Student: The target is the protein with UniProt accession F1RD40, or possibly one domain of it: FNISVQSGYEAISQELCVVTCLKDLTSVVDIKTSSRPAMIGSLTDGSTETFWESGDEDKNKTKSITISCVKGINASYVSVHVDNSRDIGNKVTSMIFLCGKAVEDLCRIKQIDLDSRHMGWVTSELPGGDHHVIKIELKGPENTLRVRQVKVLGWKEGESIKIAGQISASVAQQKNCEA

The starting antibody Fv is: VH: QVQLVQSGAEVKKPGASVKVSCKASGYTFTSYDIHWVRQATGQGLEWMGYMHPYSGDTYYAQKFQGRVTMTRNTSISTAYMELSSLRSEDTAVYYCAREGFSSPYFDYWGQGTTVTVSS VL: QSVLTQPPSVSAAPGQKVTISCSGSSSNIGDKYVHWYQQLPGTAPKLLIYFNNKRPSGIPDRFSGSKSGTSATLGITGLQTGDEADYYCATYDSSLSAGVVFGGGTKLTVL

Here is the predicted structure of the unmutated complex.
């Protein structure tokens, strides 16, 4: 488990991990960015001092981070760390979270808007079920933007969770992401 | 299924212009950029530029700046490339290609249009 | 001439393995995704590999891609006579005029 996080992320990751046995799955998912693949390591290195910065190969297209889960990996939360107070020319002011079975079949889960001085984690709960792809679309006022960390919390197939039945019931009651 | 169908072969004299069409089907035309790439006989691929069908905005490779115009008609899902002041060096097969989801890669290509410039 | 350098030709027997290299710089391959296209004789190019190492639907897994530093490599195993084609690497380049650049192409002959 990774329990050590910032205040906004801490409230979800620390207490939820202890109660539900959720694990940090970031090292076992596949993470792609829309541009600058050489900087992807900065998203998963556990440091908010490093960053991924979007590149001009994005052109006018939406900048994004895409997370793919292999069979047996069940993501429950995704968290994104940005620091608009340091990244003055590379701010992130909006995040759209999507999930689905494949990149072509994504459903919008949530949009979170950030003020121009936001510093910290932005977290989205993911609907349960067989979602294999999570996409985070990123917007900001500048030509480029920066993200400093990504975390994925969830559970692996074969692990017993006392809250798993409640999580499954929540999936049945929530909007399902489908193609 | 995605398909890009181009107009037929053209024979032009030096100094003339040529306009090649590329009709798209099987997808939402305005959602994907169209690029133009040419290939002279026995040579490699040469990128010419792209056009955003939603806005009509364009970006041209510097070599073609001032001679190329890329346009579209969204009501018939068709992209166009016009090359003016033709020279014999412009003899090539011209392709339209659809840019995929994000970083520019070309997931579907037209069949090519041969343009021959001769006196 | 090409911003991206490929060997002009490679050859191997059916069933063998071949690799095709693509060398660039920090303003392109070092910073950007690399894509590969196959062009069979008399046809338009076809996407073979994108985002360094992903295969589109319908491309068999004997085609693979990789990238290290400022170089990319296309791998083809179990060579078939139908693989005889020209192969191009491509990427985005931020130097000079920003835009898409292609390698000079590599002709694969299956002997």
């Amino acid at each position: 488990f990774n329990i050590s996080v910032q205040s906004g992320y801490e409230a979800i990751s620390q207490e939820l991990c202890v109660v539900t046995c959720l694990k940090d799955l970031t090292s076992v998912v596949d993470i792609k960015t829309s541009s600058r693949p050489a900087m992807i390591g900065s998203l998963t290195d556990g440091s908010t001092e490093t960053f991924w910065e979007s590149g001009d190969e994005d052109k006018n297209k939406t900048k994004s981070i895409t997370i793919s889960c292999v069979k047996g990996i069940n993501a429950s939360y995704v968290s994104v760390h940005v620091d608009n107070s340091r990244d003055i020319g590379n701010k992130v002011t909006s995040m759209i979270f999507l999930c689905g079975k494949a990149v072509e079949d994504l459903c919008r889960i949530k949009q979170i808007d950030l003020d121009s001085r936001h510093m910290g984690w932005v977290t989205s709960e993911l609907p349960g079920g067989d979602h294999h792809v999570i996409k985070i679309e990123l917007k900001g006022p500048e030509n480029t933007l920066r993200v400093r960390q990504v975390k994925v919390l969830g559970w692996k197939e074969g692990e017993s969770i006392k809250i798993a039945g409640q999580i499954s019931a929540s999936v049945a009651q929530q909007k399902n992401c489908e193609a | 299924q995605v398909q890009l169908v181009q107009s037929g072969a053209e024979v032009k004299k030096p100094g003339a212009s040529v306009k090649v069409s590329c009709k798209a089907s099987g997808y939402t035309f305005t959602s994907y950029d169209i690029h133009w790439v040419r290939q002279a006989t026995g040579q490699g691929l040469e990128w010419m530029g792209y056009m955003h069908p939603y806005s009509g905005d364009t970006y041209y490779a510097q070599k073609f700046q001032g001679r190329v115009t890329m346009t579209r008609n969204t009501s018939i899902s068709t992209a166009y490339m016009e090359l003016s002041s033709l020279r014999s060096e412009d003899t090539a097969v011209y392709y339209c290609a659809r840019e995929g989801f994000s970083s520019p890669y070309f997931d579907y290509w037209g069949q090519g249009t041969t343009v021959t410039v001769s006196s | 001439q090409s911003v991206l350098t490929q060997p002009p030709s490679v050859s191997a027997a059916p069933g063998q393995k071949v690799t095709i290299s693509c060398s660039g710089s920090s303003s392109n391959i070092g910073d950007k995704y690399v894509h590969w296209y196959q062009q069979l004789p008399g046809t338009a190019p076809k996407l073979l590999i994108y985002f360094n190492n992903k295969r589109p639907s319908g491309i068999p897994d004997r085609f693979s891609g990789s990238k290290s530093g400022t170089s990319a490599t296309l791998g083809i195993t179990g060579l078939q006579t139908g693989d005889e084609a020209d192969y191009y690497c491509a990427t985005y380049d931020s130097s000079l005029s920003a835009g898409v650049v292609f390698g000079g192409g590599t002709k694969l002959t299956v002997l």

How does it sit on the target?

Tutor: Every structure and binding effect here is computed, not measured. H: and L: mark the heavy and light chains, target residues have no prefix, and numbering is sequential along each chain.

The Fv grips a charged target loop. H:Asp33 forms a salt bridge with Lys59, and H:Glu99 pairs with Lys59 and Lys61. L:Tyr92 rests against Asp56, Glu57 and Lys59, while L:Lys32 and L:Ser94 engage Asp56. Nearby, L:Asp31 pairs with Arg36, and L:Tyr33 lies along Thr33, Ser35 and Pro37.

Student: With that as the template, the best design so far, what happens in a step combining H:Glu99 to Tyr and L:Tyr92 to Met?

Tutor: Predicted affinity is far lower, and no reliable pose emerges. CDR-H3 loses the charge that meets both lysines, and CDR-L3 loses its ring against the same loop. Either substitution could be responsible.

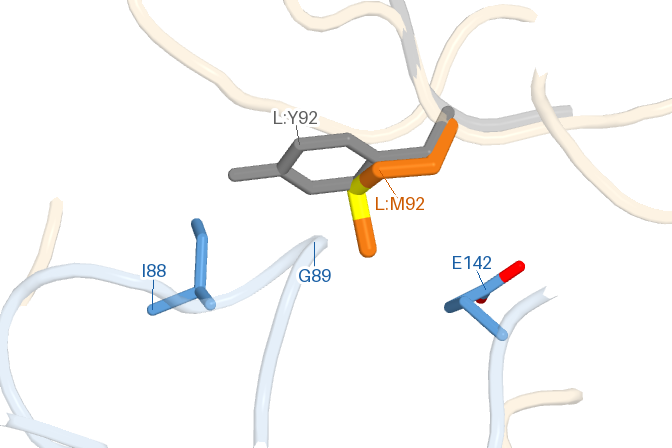
L:Tyr92 to Met, with the old binder overlaid on the new pose, shows the old side chain in gray, the new in orange, and target Ile88, Gly89 and Glu142 in blue. Only one of the repeated predictions is pictured each time, with dashes for its possible hydrogen bonds; the description keeps to bonds found in a majority of the models.

Student: What about L:Ser94 to Thr with L:Ala98 to His?

Tutor: Computed binding goes down sharply, leaving the placement uncertain. In the template, L:Ser94 hydrogen-bonds to Asp56 and L:Ala98 only grazes it. Larger side chains may crowd this part of CDR-L3.

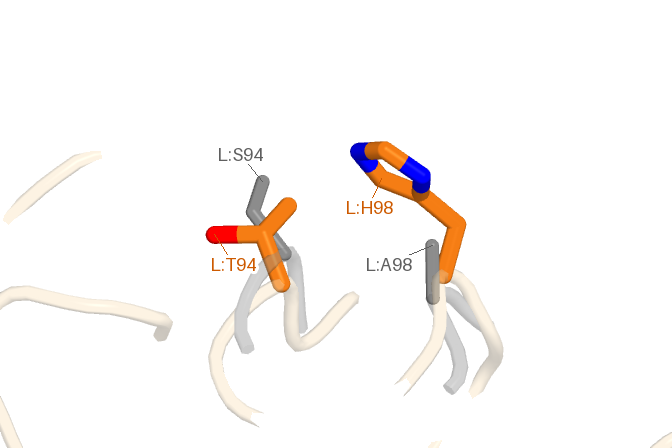
L:Ser94 to Thr and L:Ala98 to His, with the old binder overlaid on the new pose and no target residue near enough to draw.

Student: And L:Ser94 to Thr with H:Phe101 to Glu?

Tutor: This pair is predicted to bind far more weakly, with no dependable pose. H:Phe101 in CDR-H3 originally bonds to Lys61 through its backbone, which says little about its side chain. Both steps containing L:Thr94 fare badly, but neither isolates it.

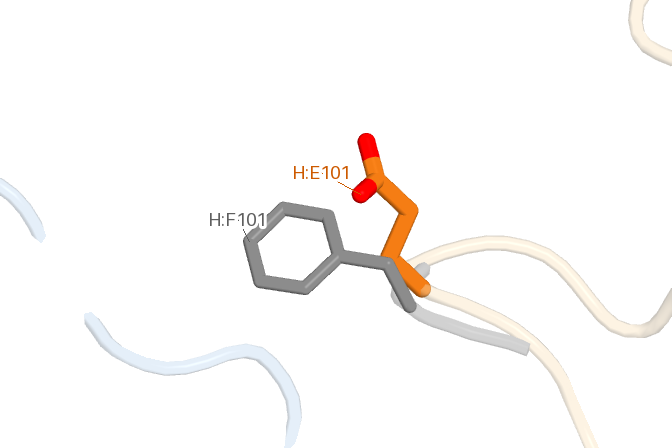
H:Phe101 to Glu, with the old binder overlaid on the new pose and no target residue within drawing range.

Student: What do H:Asp33 to Gln and H:Tyr50 to Gln do?

Tutor: They make predicted affinity much lower. These CDR-H1 and CDR-H2 residues give up a salt bridge and packing with Lys59, and the Fv sits differently. H:Gln50 now bonds to the Arg86 backbone and leans on Ile88, while H:Gln33 merely brushes that area. This seems a poor exchange for holding the lysine.

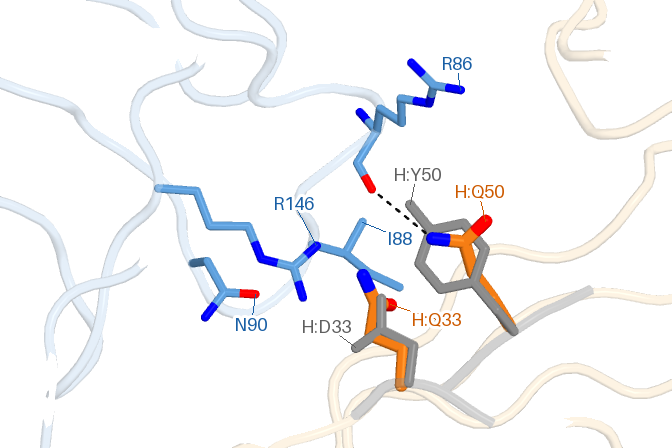
H:Asp33 to Gln and H:Tyr50 to Gln near target Arg86, Ile88, Asn90 and Arg146, with the old binder overlaid on the new pose.

Student: How about H:Ser102 to Asp with L:Tyr92 to Trp?

Tutor: Computed binding goes up, and both enter the template. H:Ser102 hardly reaches Ser34 and Lys61, whereas aspartate hydrogen-bonds to Ser64 and Thr66 and forms a salt bridge with Lys135 on the target's strands. L:Trp92 keeps a ring against Asp56 and Glu57 and adds a hydrogen bond to Asp56. The pose shifts, moving H:Asp33 and H:Tyr50 from Lys59 to Lys61. Either substitution, or both, may supply the gain.

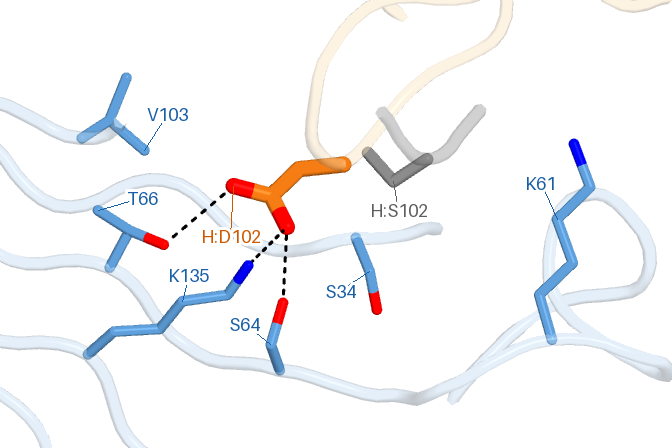
H:Ser102 to Asp among target Ser34, Lys61, Ser64, Thr66, Val103 and Lys135.

Student: What follows from L:Trp92 to Arg?

Tutor: Predicted affinity is far lower, and the pose becomes unreliable. Arginine might look suited to Asp56 and Glu57, but its charge apparently cannot replace the broad ring and hydrogen bond of tryptophan.

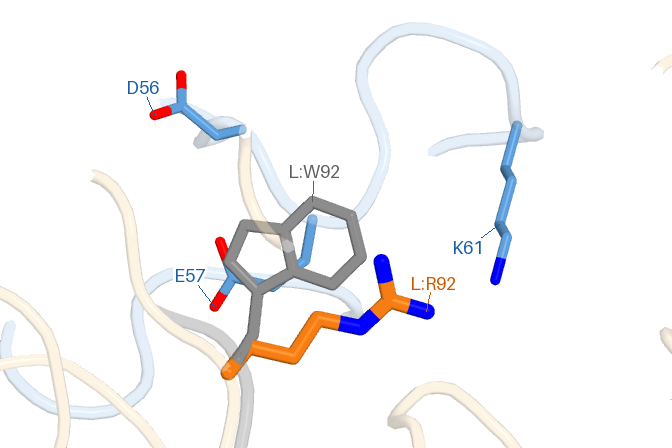
L:Trp92 to Arg beside target Asp56, Glu57 and Lys61.

Student: And H:Tyr105 to Gln?

Tutor: The Fv is predicted to bind much more weakly, without a settled pose. This tyrosine has no consistent target contact, so contacts do not explain the loss. It may support the shape of CDR-H3.

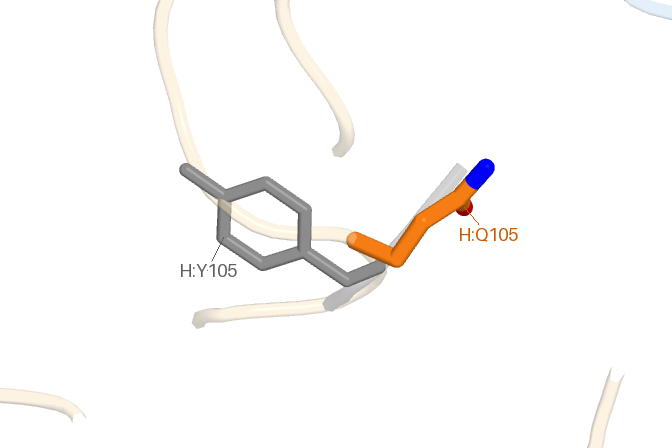
H:Tyr105 to Gln, with no target residue close enough to show.

Student: What does L:Phe51 to Thr do?

Tutor: Computed binding goes down slightly. Both side chains touch target Lys32 from CDR-L2, though threonine offers less surface. H:Asp102 also switches its salt bridge from Lys135 to target Lys32, so the small cost may reflect either change.

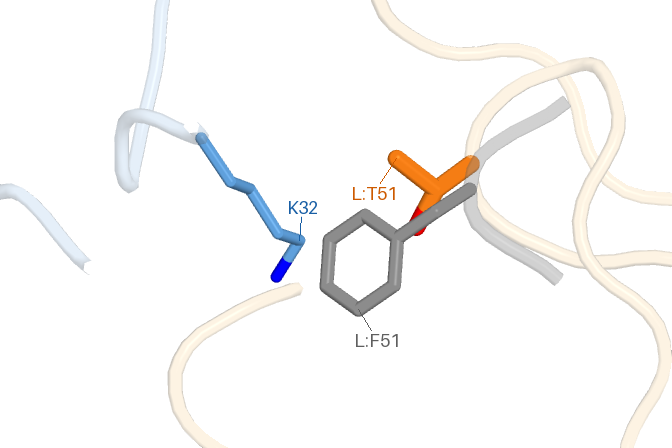
L:Phe51 to Thr beside target Lys32.

Student: What about H:Asp102 to Ser with L:Lys32 to Gln?

Tutor: Predicted affinity is much lower, with no trustworthy placement. The step removes the aspartate that meets Ser64, Thr66 and Lys135, and the CDR-L1 lysine that pairs with Asp56 and Glu57. Losing these charges probably outweighs any relief of repulsion between L:Lys32 and Arg36, though their shares are unknown.

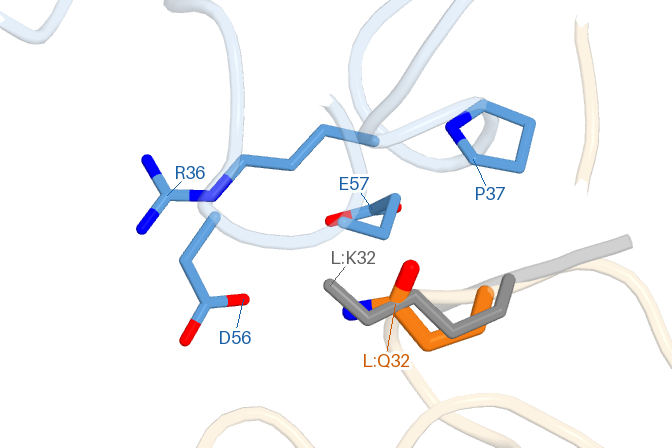
L:Lys32 to Gln near target Arg36, Pro37, Asp56 and Glu57.

Student: And L:Phe51 to Asp?

Tutor: This variant is predicted to bind more tightly and becomes the template. Aspartate still touches target Lys32 and adds a salt bridge to it, while L:Lys54 no longer sits close to that like charge. H:Tyr50 and H:Glu99 also regain Lys59. Since neutral threonine does not help, the benefit likely comes from charge rather than smaller size.

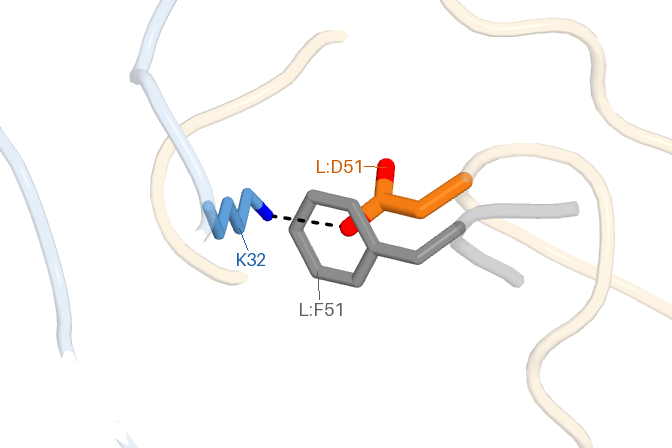
L:Phe51 to Asp beside target Lys32.

Student: How does H:Phe101 to Trp fare?

Tutor: Predicted affinity is slightly lower. In this template, phenylalanine nestles against Thr66, Val103, Leu106 and Lys135, with a backbone hydrogen bond to target Lys32. Tryptophan trades these for a backbone bond to Lys61, and H:Asp102 again switches to target Lys32. The larger ring may fit this partly hydrophobic patch less well.

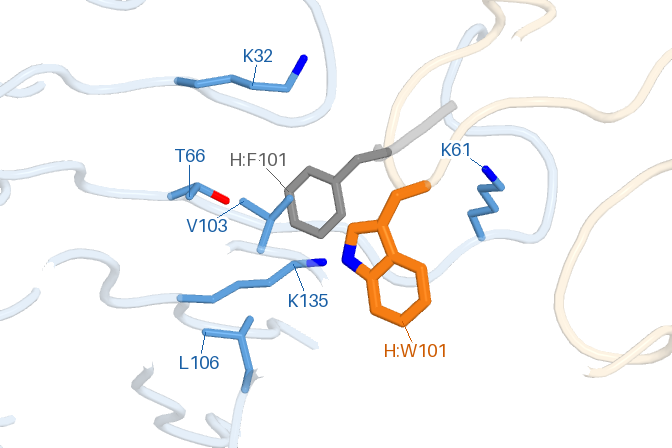
H:Phe101 to Trp among target Lys32, Lys61, Thr66, Val103, Leu106 and Lys135.

Student: What about H:Ser103 to Glu?

Tutor: Computed binding is essentially unchanged, and the template stays. Serine's hydrogen bond to target Lys32 disappears, and glutamate lies near the like charge of Glu57. Both look unfavorable, so the contacts leave this tolerance unexplained.

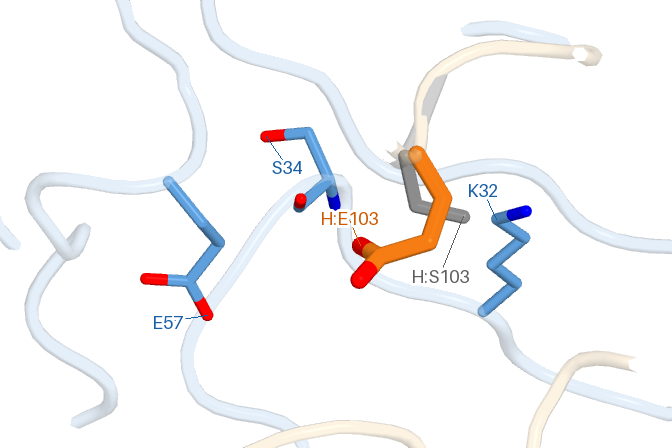
H:Ser103 to Glu near target Lys32, Ser34 and Glu57.

Student: And H:Ser103 to Tyr?

Tutor: Predicted affinity is higher, so tyrosine is carried forward. In place of serine's bond to target Lys32, it lies against Ser34 and Glu57 and hydrogen-bonds to Glu57. An uncharged ring tipped with a hydroxyl plausibly fills the space between these loops while suiting the acid.

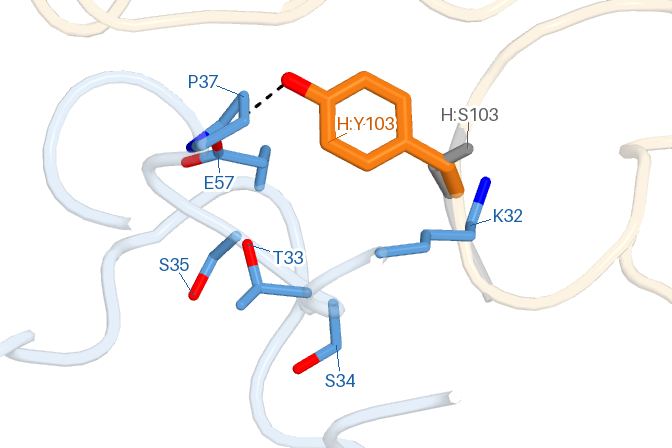
H:Ser103 to Tyr among target Lys32, Thr33, Ser34, Ser35, Pro37 and Glu57.

Student: What comes of L:Lys32 to Arg with L:Tyr33 to Asn?

Tutor: Computed binding goes down steeply, and no clear pose remains. Arginine retains the charge that meets Asp56 and Glu57 but changes its shape. Asparagine lacks the ring that covers target Lys32 and Pro37, and may not reach the Thr33 backbone as tyrosine does. The two effects cannot be separated.

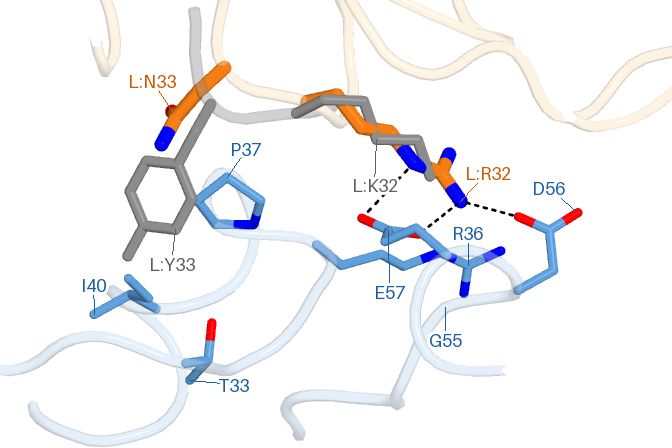
L:Lys32 to Arg and L:Tyr33 to Asn near target Thr33, Arg36, Pro37, Asp56 and Glu57.

Student: Which design ranks best overall?

Tutor: The one combining H:Ser102 to Asp, H:Ser103 to Tyr, L:Phe51 to Asp and L:Tyr92 to Trp. Its predicted affinity is far higher than the start's, and its interface is modelled with confidence. Its sequence is: VH: QVQLVQSGAEVKKPGASVKVSCKASGYTFTSYDIHWVRQATGQGLEWMGYMHPYSGDTYYAQKFQGRVTMTRNTSISTAYMELSSLRSEDTAVYYCAREGFDYPYFDYWGQGTTVTVSS VL: QSVLTQPPSVSAAPGQKVTISCSGSSSNIGDKYVHWYQQLPGTAPKLLIYDNNKRPSGIPDRFSGSKSGTSATLGITGLQTGDEADYYCATWDSSLSAGVVFGGGTKLTVL

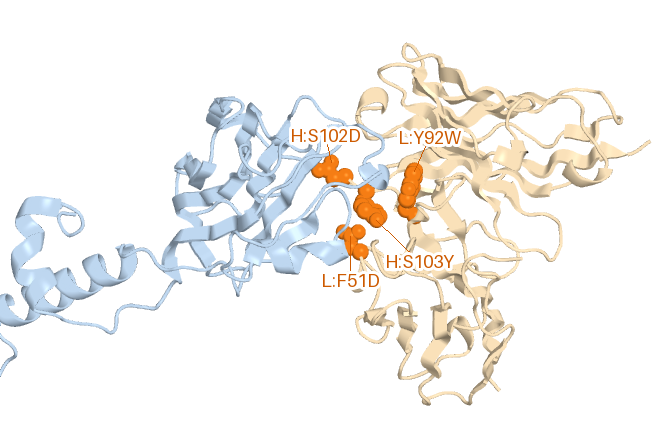
The final complex, with the target pale blue, the binder pale orange and side chains that differ from the start as orange spheres.

Student: What does this target want from a binder?

Tutor: The predictions favor acids facing its lysines: H:Asp33 and H:Glu99 at Lys59 and Lys61, H:Asp102 at Lys135, and L:Asp51 at target Lys32. Its acidic Asp56 and Glu57 suit L:Lys32, with a small hydrogen-bonding L:Ser94 alongside.

They also favor fitted rings: L:Trp92 and H:Tyr103 against Glu57, H:Tyr50 on Lys59, L:Tyr33 over Pro37, and H:Phe101 against Val103 and Leu106. Several of these preferences rest only on paired substitutions. The predictions argue against neutralizing the paired charges, replacing L:Trp92 with arginine, enlarging H:Phe101, or treating H:Tyr105 as dispensable because it lacks a steady target contact.